Target, a phage portal protein from Bacillus: MIYIINNHSIVYDKNYLTEDELENAWVIESIPKPENKVGFIPILCIDKDDKKIWYEYEEKPLTVEEKMKHLESENVQLGQQVSGLEIQLLQRDKDVELLGKTVTDLEIEVLKFQTGGTK

Starting binder, a nanobody: QVQLVESGGGLVQPGGSLRLSCAASGFTISNVPTAWFRQAPGKEREGVSWLWGDDGGTTYVDSVKDRFTISRHNANNTVYLQMNMLKPEDTAIYYCAAFYPRRSSKYWRIYLYWGQGTQVTVSS

Predicted complex (target, then binder):
């Protein structure tokens, strides 16, 4: 038998409990077995009020080497995004320059028409 | 940063003895429930012995009772597993675990921190 006291302490031997602790203990036969999730650690969750015991899973903390590899990959991806945006900006700058030239060319043609200078 | 590091494994003949060590860093091991688990080839990891509180409460599975002794030495922040009268069926990777409680807003979350494991091989 397993004794859960103080909503989080797991005691396997009732001889280590005071009378009050034993009286108030949540007694269960076993703790559920966690799923084996690669890359995750199981966190045992205890809610005595709802009489629930379950697992939540968190990603394992990365080693320094693993963190560096992850950051390098993110850095490369961000660099690619920045380069893509820079190309977009250059294309928009060229579009604006072309539009300005087109407007200027049209203004010149309108001026020629208004002054009768066409041939 | 919480870390558990096991040592003391090796090759031993049946009937022999080994003492495994689990050095904790990043927290003080006193009053933190700890345990030894083992995983034999082709089997699921299973609990072997448990230690809780500074009062020295211990629990053992029947297959190792009276042969294995779990203990805590607070001065060097280390938990030990003394293994005597070793049998070939004790062959496994032995893992140290700590059960570290943290309060969520509504319920308790108990983190199971694990060491990397140490190999124990009992063979003639």
């Amino acid at each position: 038998m397993i004794y859960i006291i103080n909503n989080h302490s797991i005691v396997y031997d009732k001889n280590y409990l005071t009378e009050d602790e034993l009286e108030n203990a949540w007694v269960i036969e076993s703790i559920p077995k966690p799923e084996n999730k690669v890359g995750f650690i199981p966190i045992l969750c205890i809610d005595k009020d709802d009489k629930k015991i379950w697992y939540e899973y968190e990603e394992k903390p990365l080693t320094v080497e693993e963190k560096m590899k992850h950051l390098e990959s993110e850095n490369v991806q961000l660099g690619q995004q920045v380069s893509g945006l820079e190309i977009q900006l250059l294309q928009r700058d060229k579009d604006v320059e072309l539009l300005g030239k087109t407007v200027t060319d049209l203004e010149i043609e309108v001026l020629k028409f208004q002054t009768g200078g066409t041939k | 940063q919480v870390q558990l590091v096991e040592s003391g494994g090796g090759l031993v003949q049946p009937g022999g003895s080994l003492r495994l060590s689990c050095a904790a860093s990043g927290f003080t091991i006193s009053n933190v429930p700890t345990a030894w688990f083992r995983q034999a080839p082709g089997k699921e990891r299973e609990g072997v012995s448990w230690l809780w509180g500074d009062d020295g409460g211990t629990t053992y599975v029947d297959s190792v009772k009276d042969r294995f002794t779990i203990s805590r030495h607070n001065a060097n922040n280390t938990v030990y597993l003394q293994m005597n009268m070793l049998k070939p069926e004790d062959t496994a990777i032995y893992y140290c675990a700590a059960f570290y409680p943290r309060r969520s807003s509504k319920y308790w979350r108990i983190y199971l921190y694990w060491g990397q494991g140490t190999q124990v091989t009992v063979s003639s």

The site is mostly strands and loops. The binder's CDR3 loop makes backbone hydrogen bonds with target Leu44 and Ile46 and reaches the acidic Glu56 and Glu58, while CDR2 rests on target Val11 and Tyr12. Numbering is sequential along each chain, and edited residues are always the binder's. All structures and outcomes here are computed, not measured in an assay.

The starting design is our first baseline. Gly57 grazes target Tyr16, while Tyr107 lies against target Cys45, Asp47, Trp54 and Glu56, hydrogen bonding to the last. Give me a call on threonine in place of Gly57 and arginine in place of Tyr107: keep, cut, or indifferent?

Prediction: Cut; binding worsens. No reliable pose emerges. Arginine may miss the ring's packing, though either edit could be responsible.

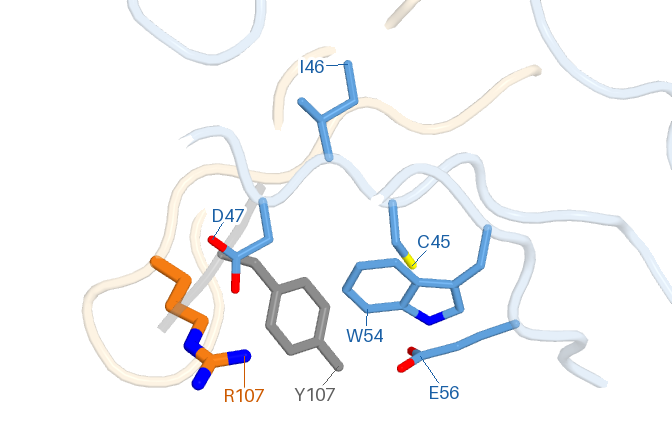
Arginine in place of Tyr107, overlaid on the baseline pose near target Trp54 and Glu56, with the old side chain gray, the new orange and target residues blue. In every panel, a dashed line is a polar contact in that particular model; only those that persist from model to model count as bonds in the text.

Tyr111 touches target Ile43 and hydrogen bonds to Glu58; Leu112 has no steady partner. Does glutamine in place of Tyr111, with isoleucine in place of Leu112, reduce binding?

Prediction: Yes, it reduces it. The binder's placement becomes uncertain, perhaps because glutamine lacks tyrosine's broad packing surface.

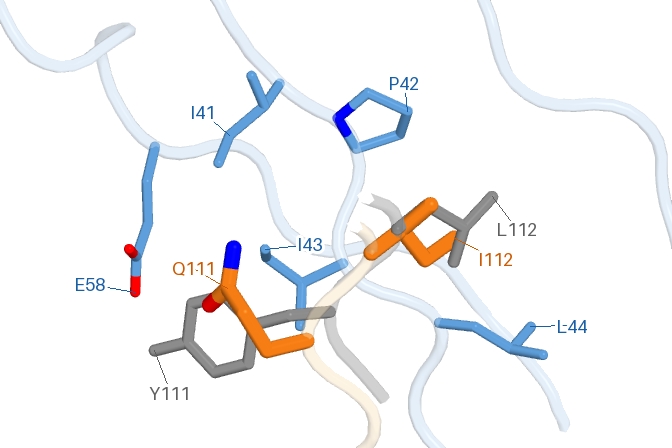
Gln111 and Ile112 overlaid on the baseline pose, near target Ile43 and Glu58.

Arg109 leans on target Ile43 and forms salt bridges with Glu56 and Glu58. Would the binder bind better or worse with glutamine in place of Arg109 and proline in place of Tyr107, the ring against target Trp54?

Prediction: Worse, apparently. There is no dependable pose. Proline removes an aromatic ring and constrains the backbone, while glutamine removes a charge; either might matter.

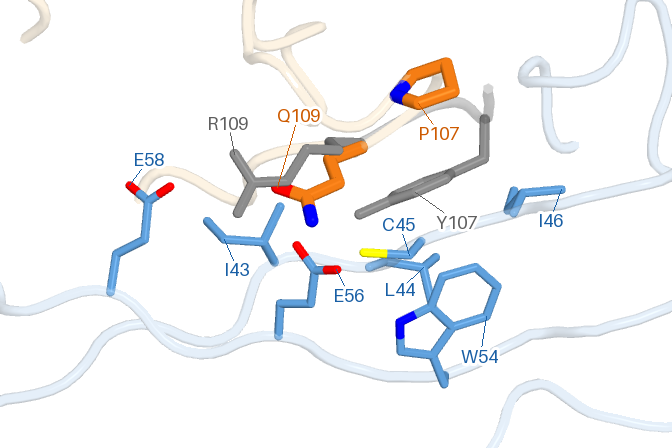
Pro107 and Gln109 overlaid on the baseline pose, near target Trp54, Glu56 and Glu58.

Trp52 sits against target Val11 and Tyr12. Is the variant with tyrosine in place of Trp52 going to bind worse?

Prediction: No, better, and it becomes the baseline. Tyr52 touches target Val11 and Tyr16 and hydrogen bonds to the Tyr12 backbone, while binder Thr59 reaches target Asp13. Tyrosine probably suits this spot by combining a ring with a well-placed hydroxyl.

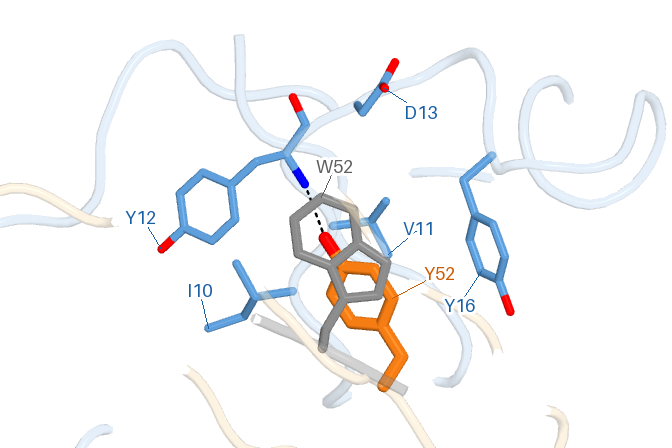
Tyrosine in place of Trp52, near target Val11, Tyr12 and Tyr16.

What would you expect from leucine in place of Tyr52 and lysine in place of Tyr107, replacing the rings against target Val11 and Trp54 respectively?

Prediction: Expect much weaker binding. The complex cannot be placed reliably. Losing both rings and their hydrogen bonds is a plausible cause.

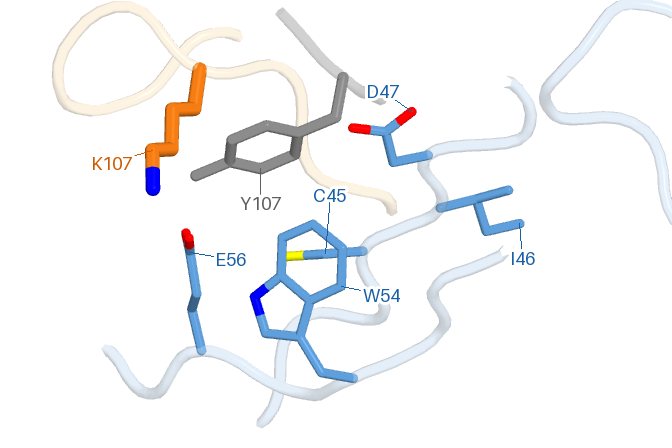
Lys107 overlaid on the baseline pose, near target Cys45, Trp54 and Glu56.

Ile110 nestles among target His8, Leu44 and Ile46, pairing backbones with Leu44; Tyr111 meets target Ile43 and Glu58. Your call on tyrosine in place of Ile110 and serine in place of Tyr111: keep, cut, or indifferent?

Prediction: Cut; binding worsens sharply. No convincing pose remains. Tyrosine may crowd position 110, and serine may be too short to reach its partners.

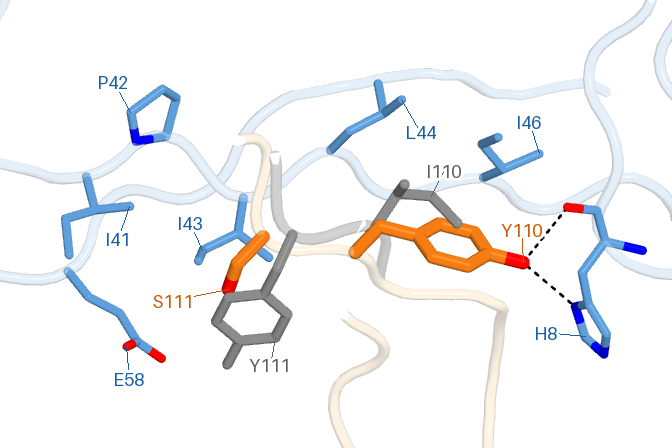
The edits to Tyr110 and Ser111, near target His8, Leu44 and Glu58.

Pro101 rests on target His8. Does histidine in place of Pro101 reduce binding?

Prediction: Yes, greatly. This edit alone leaves the pose uncertain, and the contacts do not explain why.

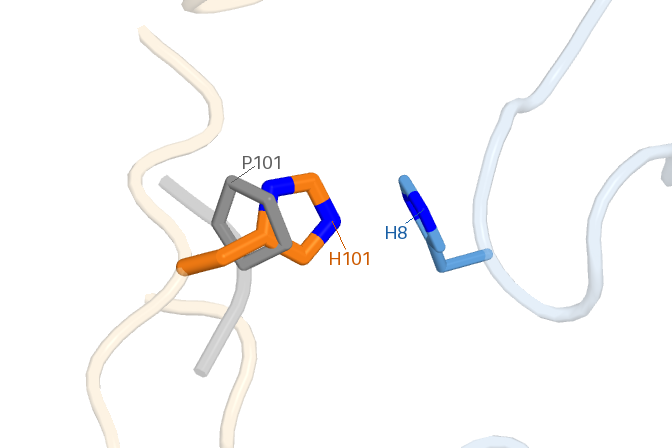
His101 overlaid on the baseline pose, near target His8.

Ser105 has no steady contact, and Lys106, initially paired with target Asp50, now only brushes Asp47. Would binding be better or worse with glycine in place of Ser105 and serine in place of Lys106?

Prediction: Neither, it should be similar, so the baseline stays. Ser106 still brushes target Asp47, though binder Tyr52 loses target Tyr16. Both edited side chains seem peripheral.

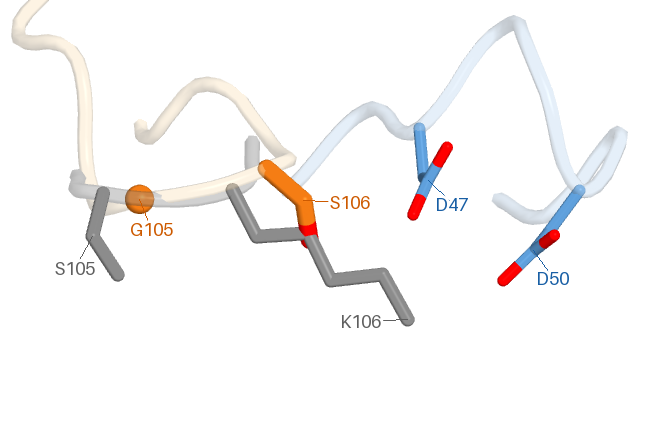
The edits to Gly105 and Ser106, with target Asp47 and Asp50.

Pro33, in CDR1, has no steady partner, and Gly57 grazes target Tyr16. Is a variant with aspartate in place of Pro33 and isoleucine in place of Gly57 going to bind worse?

Prediction: No, better, and both edits carry forward. Asp33 hydrogen bonds to target Ser9, while Ile57 only grazes Tyr16. The pose shifts: binder Tyr52 leaves target Tyr16 and moves its hydrogen bond to the Ile10 backbone, binder Thr59 leaves target Asp13, and binder Asp55 approaches target Glu21. The bond to Ser9 may help, but neither edit is tested alone.

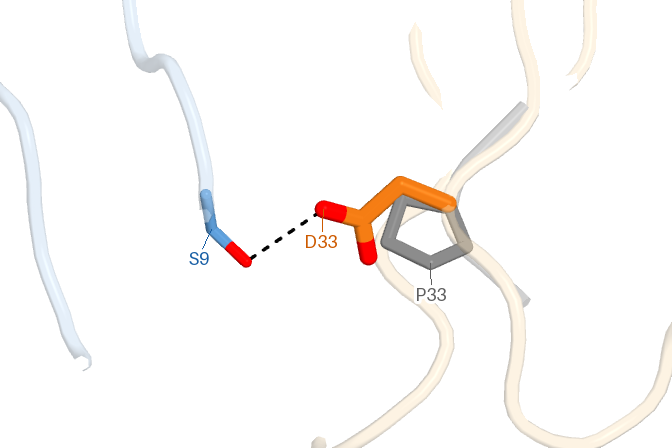
Aspartate in place of Pro33 near target Ser9, with the old binder overlaid on the new pose.

Thr59 now touches target Tyr16, and Pro101 still meets target His8. What would you expect from serine in place of Thr59 and leucine in place of Pro101?

Prediction: Expect far weaker binding. Without a trustworthy pose, threonine's lost methyl group and an altered CDR3 shape both remain possible causes.

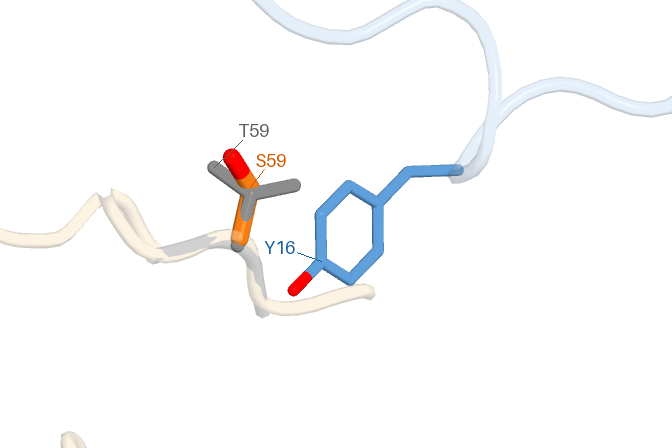
Ser59 overlaid on the baseline pose, near target Tyr16.

Asp55 lies near the similarly charged target Glu21, and Pro101 against target His8. Keep, cut, or indifferent: isoleucine in place of Asp55 with tyrosine in place of Pro101?

Prediction: Keep; binding improves, giving a new baseline. Ile55 meets target Ile5, and Tyr101 lies against His8. Binder Asp54 and Ile57 also settle against target His8 and Tyr16 respectively. Exchanging charge repulsion for hydrophobic contact plausibly contributes.

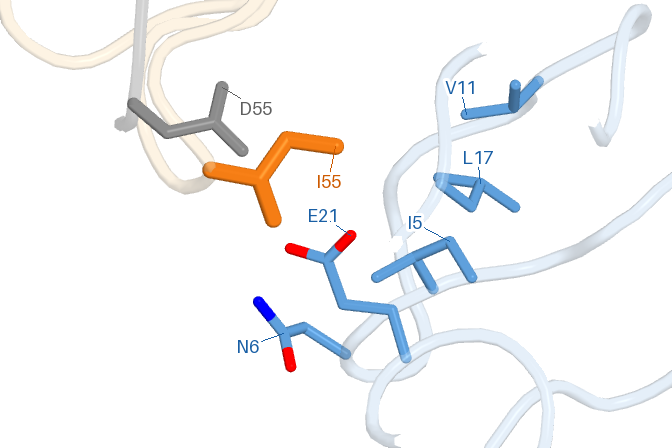
Isoleucine in place of Asp55, near target Ile5 and Glu21.

Tyr101 touches target His8, while Lys106 skims target Asp47. Does proline in place of Tyr101, with asparagine in place of Lys106, reduce binding?

Prediction: No, binding holds, and the baseline stands. Both contacts persist, although binder Asp54 loses its packing against target His8. Since restoring proline seems to cost little, Ile55 likely supplies most of the previous gain.

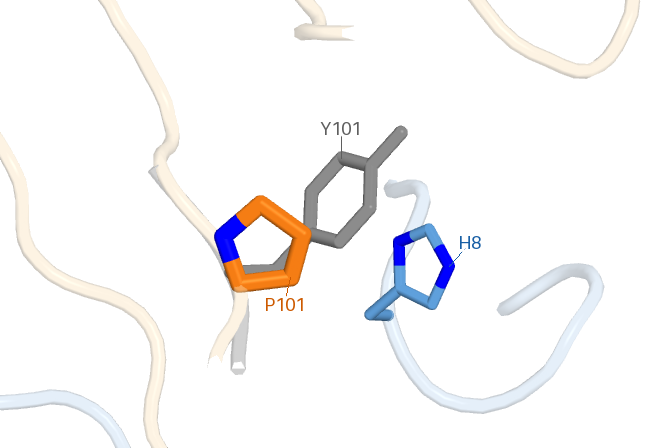
Proline in place of Tyr101, beside target His8.

Tyr111 now covers target Ile41 and Ile43 and hydrogen bonds to Glu58. Would binding be better or worse with phenylalanine in place of Tyr111 and asparagine in place of Tyr101, the neighbor of target His8?

Prediction: Much worse, apparently. The pose is unresolved. Phenylalanine lacks the hydroxyl that bonds to target Glu58, and asparagine offers little packing surface; either could be the cause.

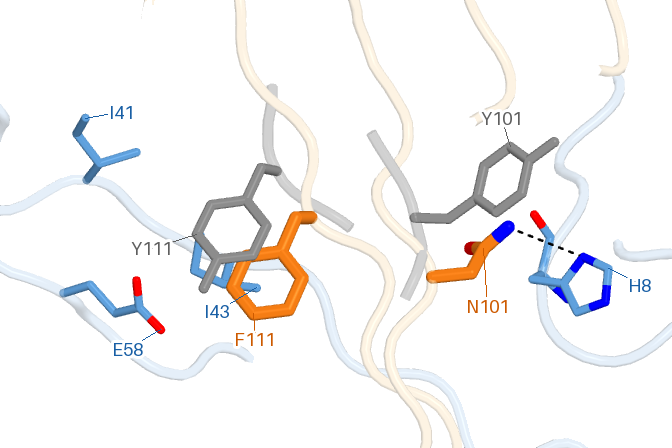
The edits to Phe111 and Asn101, with target His8, Ile43 and Glu58.

Trp108 presses against target Asn7 and His8 and pairs backbones with Ile46. Is the variant with phenylalanine in place of Trp108 going to bind worse?

Prediction: Yes, far worse, with no reliable pose. Being aromatic is apparently not enough here, and tryptophan's larger ring system probably fills the space better.

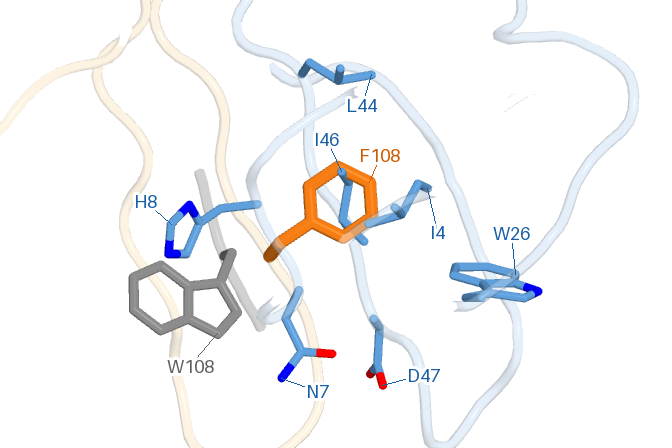
Phe108 overlaid on the baseline pose, near target Asn7, His8 and Ile46.

Thr34 makes no lasting contact with the target. What would you expect from methionine in place of Thr34?

Prediction: Expect roughly unchanged binding; the edit is not kept. Methionine finds no partner either, and a new backbone hydrogen bond between binder Tyr60 and target Tyr16 brings no evident benefit.

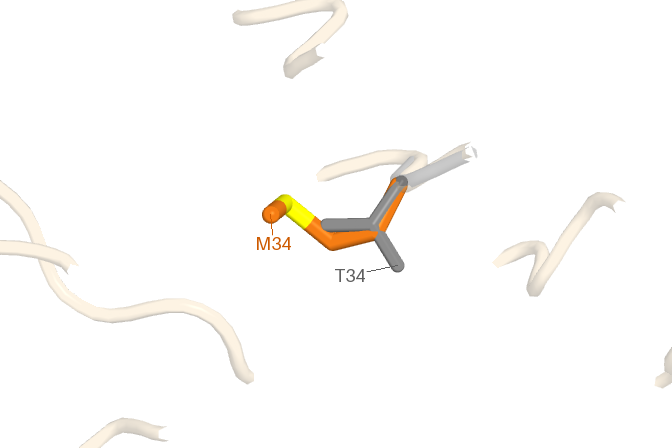
Methionine in place of Thr34, with no target residue close enough to draw.

Tyr101 meets target His8, and Arg109 forms salt bridges with target Glu56 and Glu58. Give me a call on tryptophan in place of Tyr101 and glutamine in place of Arg109: keep, cut, or indifferent?

Prediction: Indifferent; binding is flat and the baseline stays. Trp101 both touches and hydrogen bonds to target His8. Gln109 stays against target Ile43 and hydrogen bonds to Glu56. Unless tryptophan compensates, the salt bridges look dispensable, casting suspicion on Pro107 in the earlier trial with Gln109.

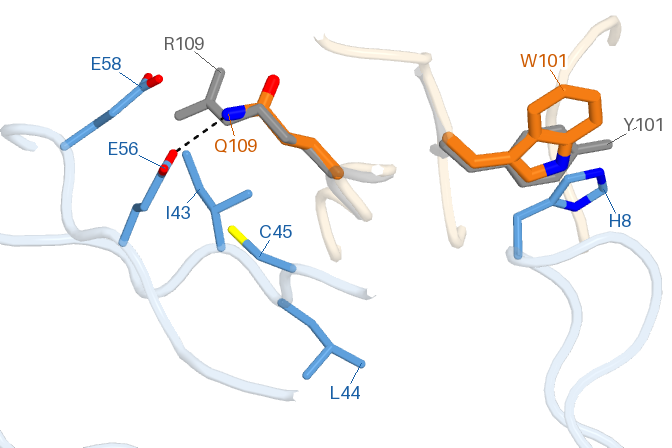
The edits to Trp101 and Gln109, with target His8, Ile43 and Glu56.

Asp54 hydrogen bonds to target Asn6 and His8, and Tyr107 retains its patch around target Trp54 and Glu56. Does proline in place of Asp54, with histidine in place of Tyr107, reduce binding?

Prediction: Yes, severely. No clear pose is found. Proline cannot reproduce aspartate's side-chain hydrogen bonds, and histidine may fall short of tyrosine's reach.

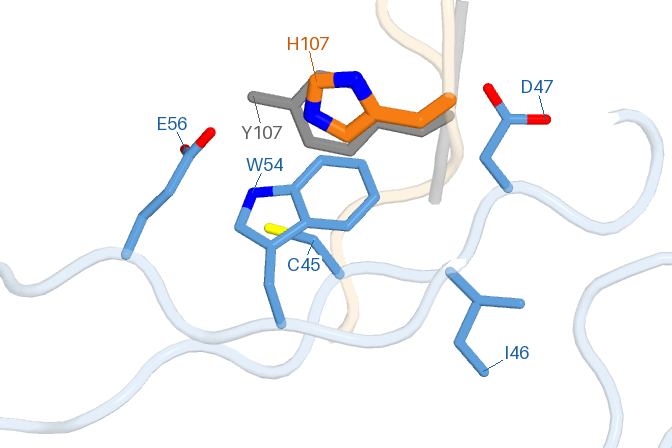
Histidine in place of Tyr107, near target Cys45, Trp54 and Glu56.

Trp50 rests on target Tyr12, and Ile110 among target His8, Leu44 and Ile46. Would binding be better or worse with arginine in place of Trp50 and leucine in place of Ile110?

Prediction: Worse, so neither is kept. Leu110 preserves isoleucine's contacts, but Arg50 only skims target Ile10 and Tyr12. Binder Asp33 loses its bond to target Ser9, and binder Asp54 its packing against target His8. Losing tryptophan's surface seems the likelier cause, though the edits are not separated.

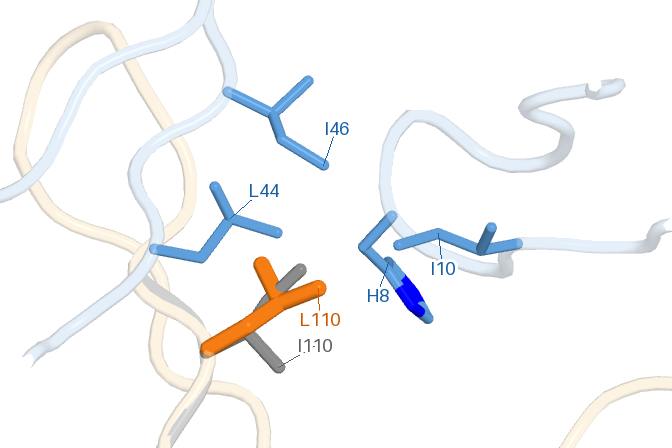
Leucine in place of Ile110, near target His8, Leu44 and Ile46.

The best design carries Asp33, Tyr52, Ile55, Ile57 and Tyr101, and is predicted to bind far better than the start, with a confidently modelled interface: QVQLVESGGGLVQPGGSLRLSCAASGFTISNVDTAWFRQAPGKEREGVSWLYGDIGITTYVDSVKDRFTISRHNANNTVYLQMNMLKPEDTAIYYCAAFYYRRSSKYWRIYLYWGQGTQVTVSS

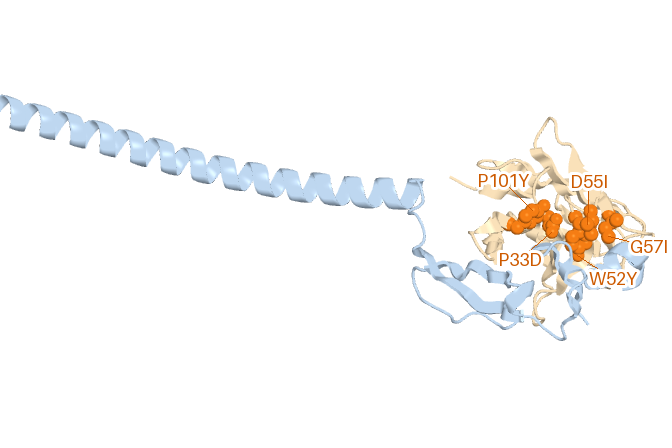
The final complex, with the target pale blue, the binder pale orange and side chains that differ from the start as orange spheres.

Against this target, the predictions favor a CDR3 that pairs backbones with target Leu44 and Ile46 and keeps tyrosine at 107 and 111 toward the target's glutamates, tryptophan at 108, and a branched hydrophobic residue such as isoleucine at 110. Of these, only Trp108 is tested alone. Position 101 accepts proline, tyrosine or tryptophan against target His8, while 34, 105, 106 and probably 109 allow some latitude.

Elsewhere on the binder, they favor tryptophan at 50, tyrosine at 52 and a hydrophobic residue at 55, with more tentative support for hydrogen-bonding aspartates at 33 and 54 and isoleucine at 57. They argue against a negative charge beside target Glu21, histidine at 101, and replacing the aromatic side chains at 107, 108 and 111.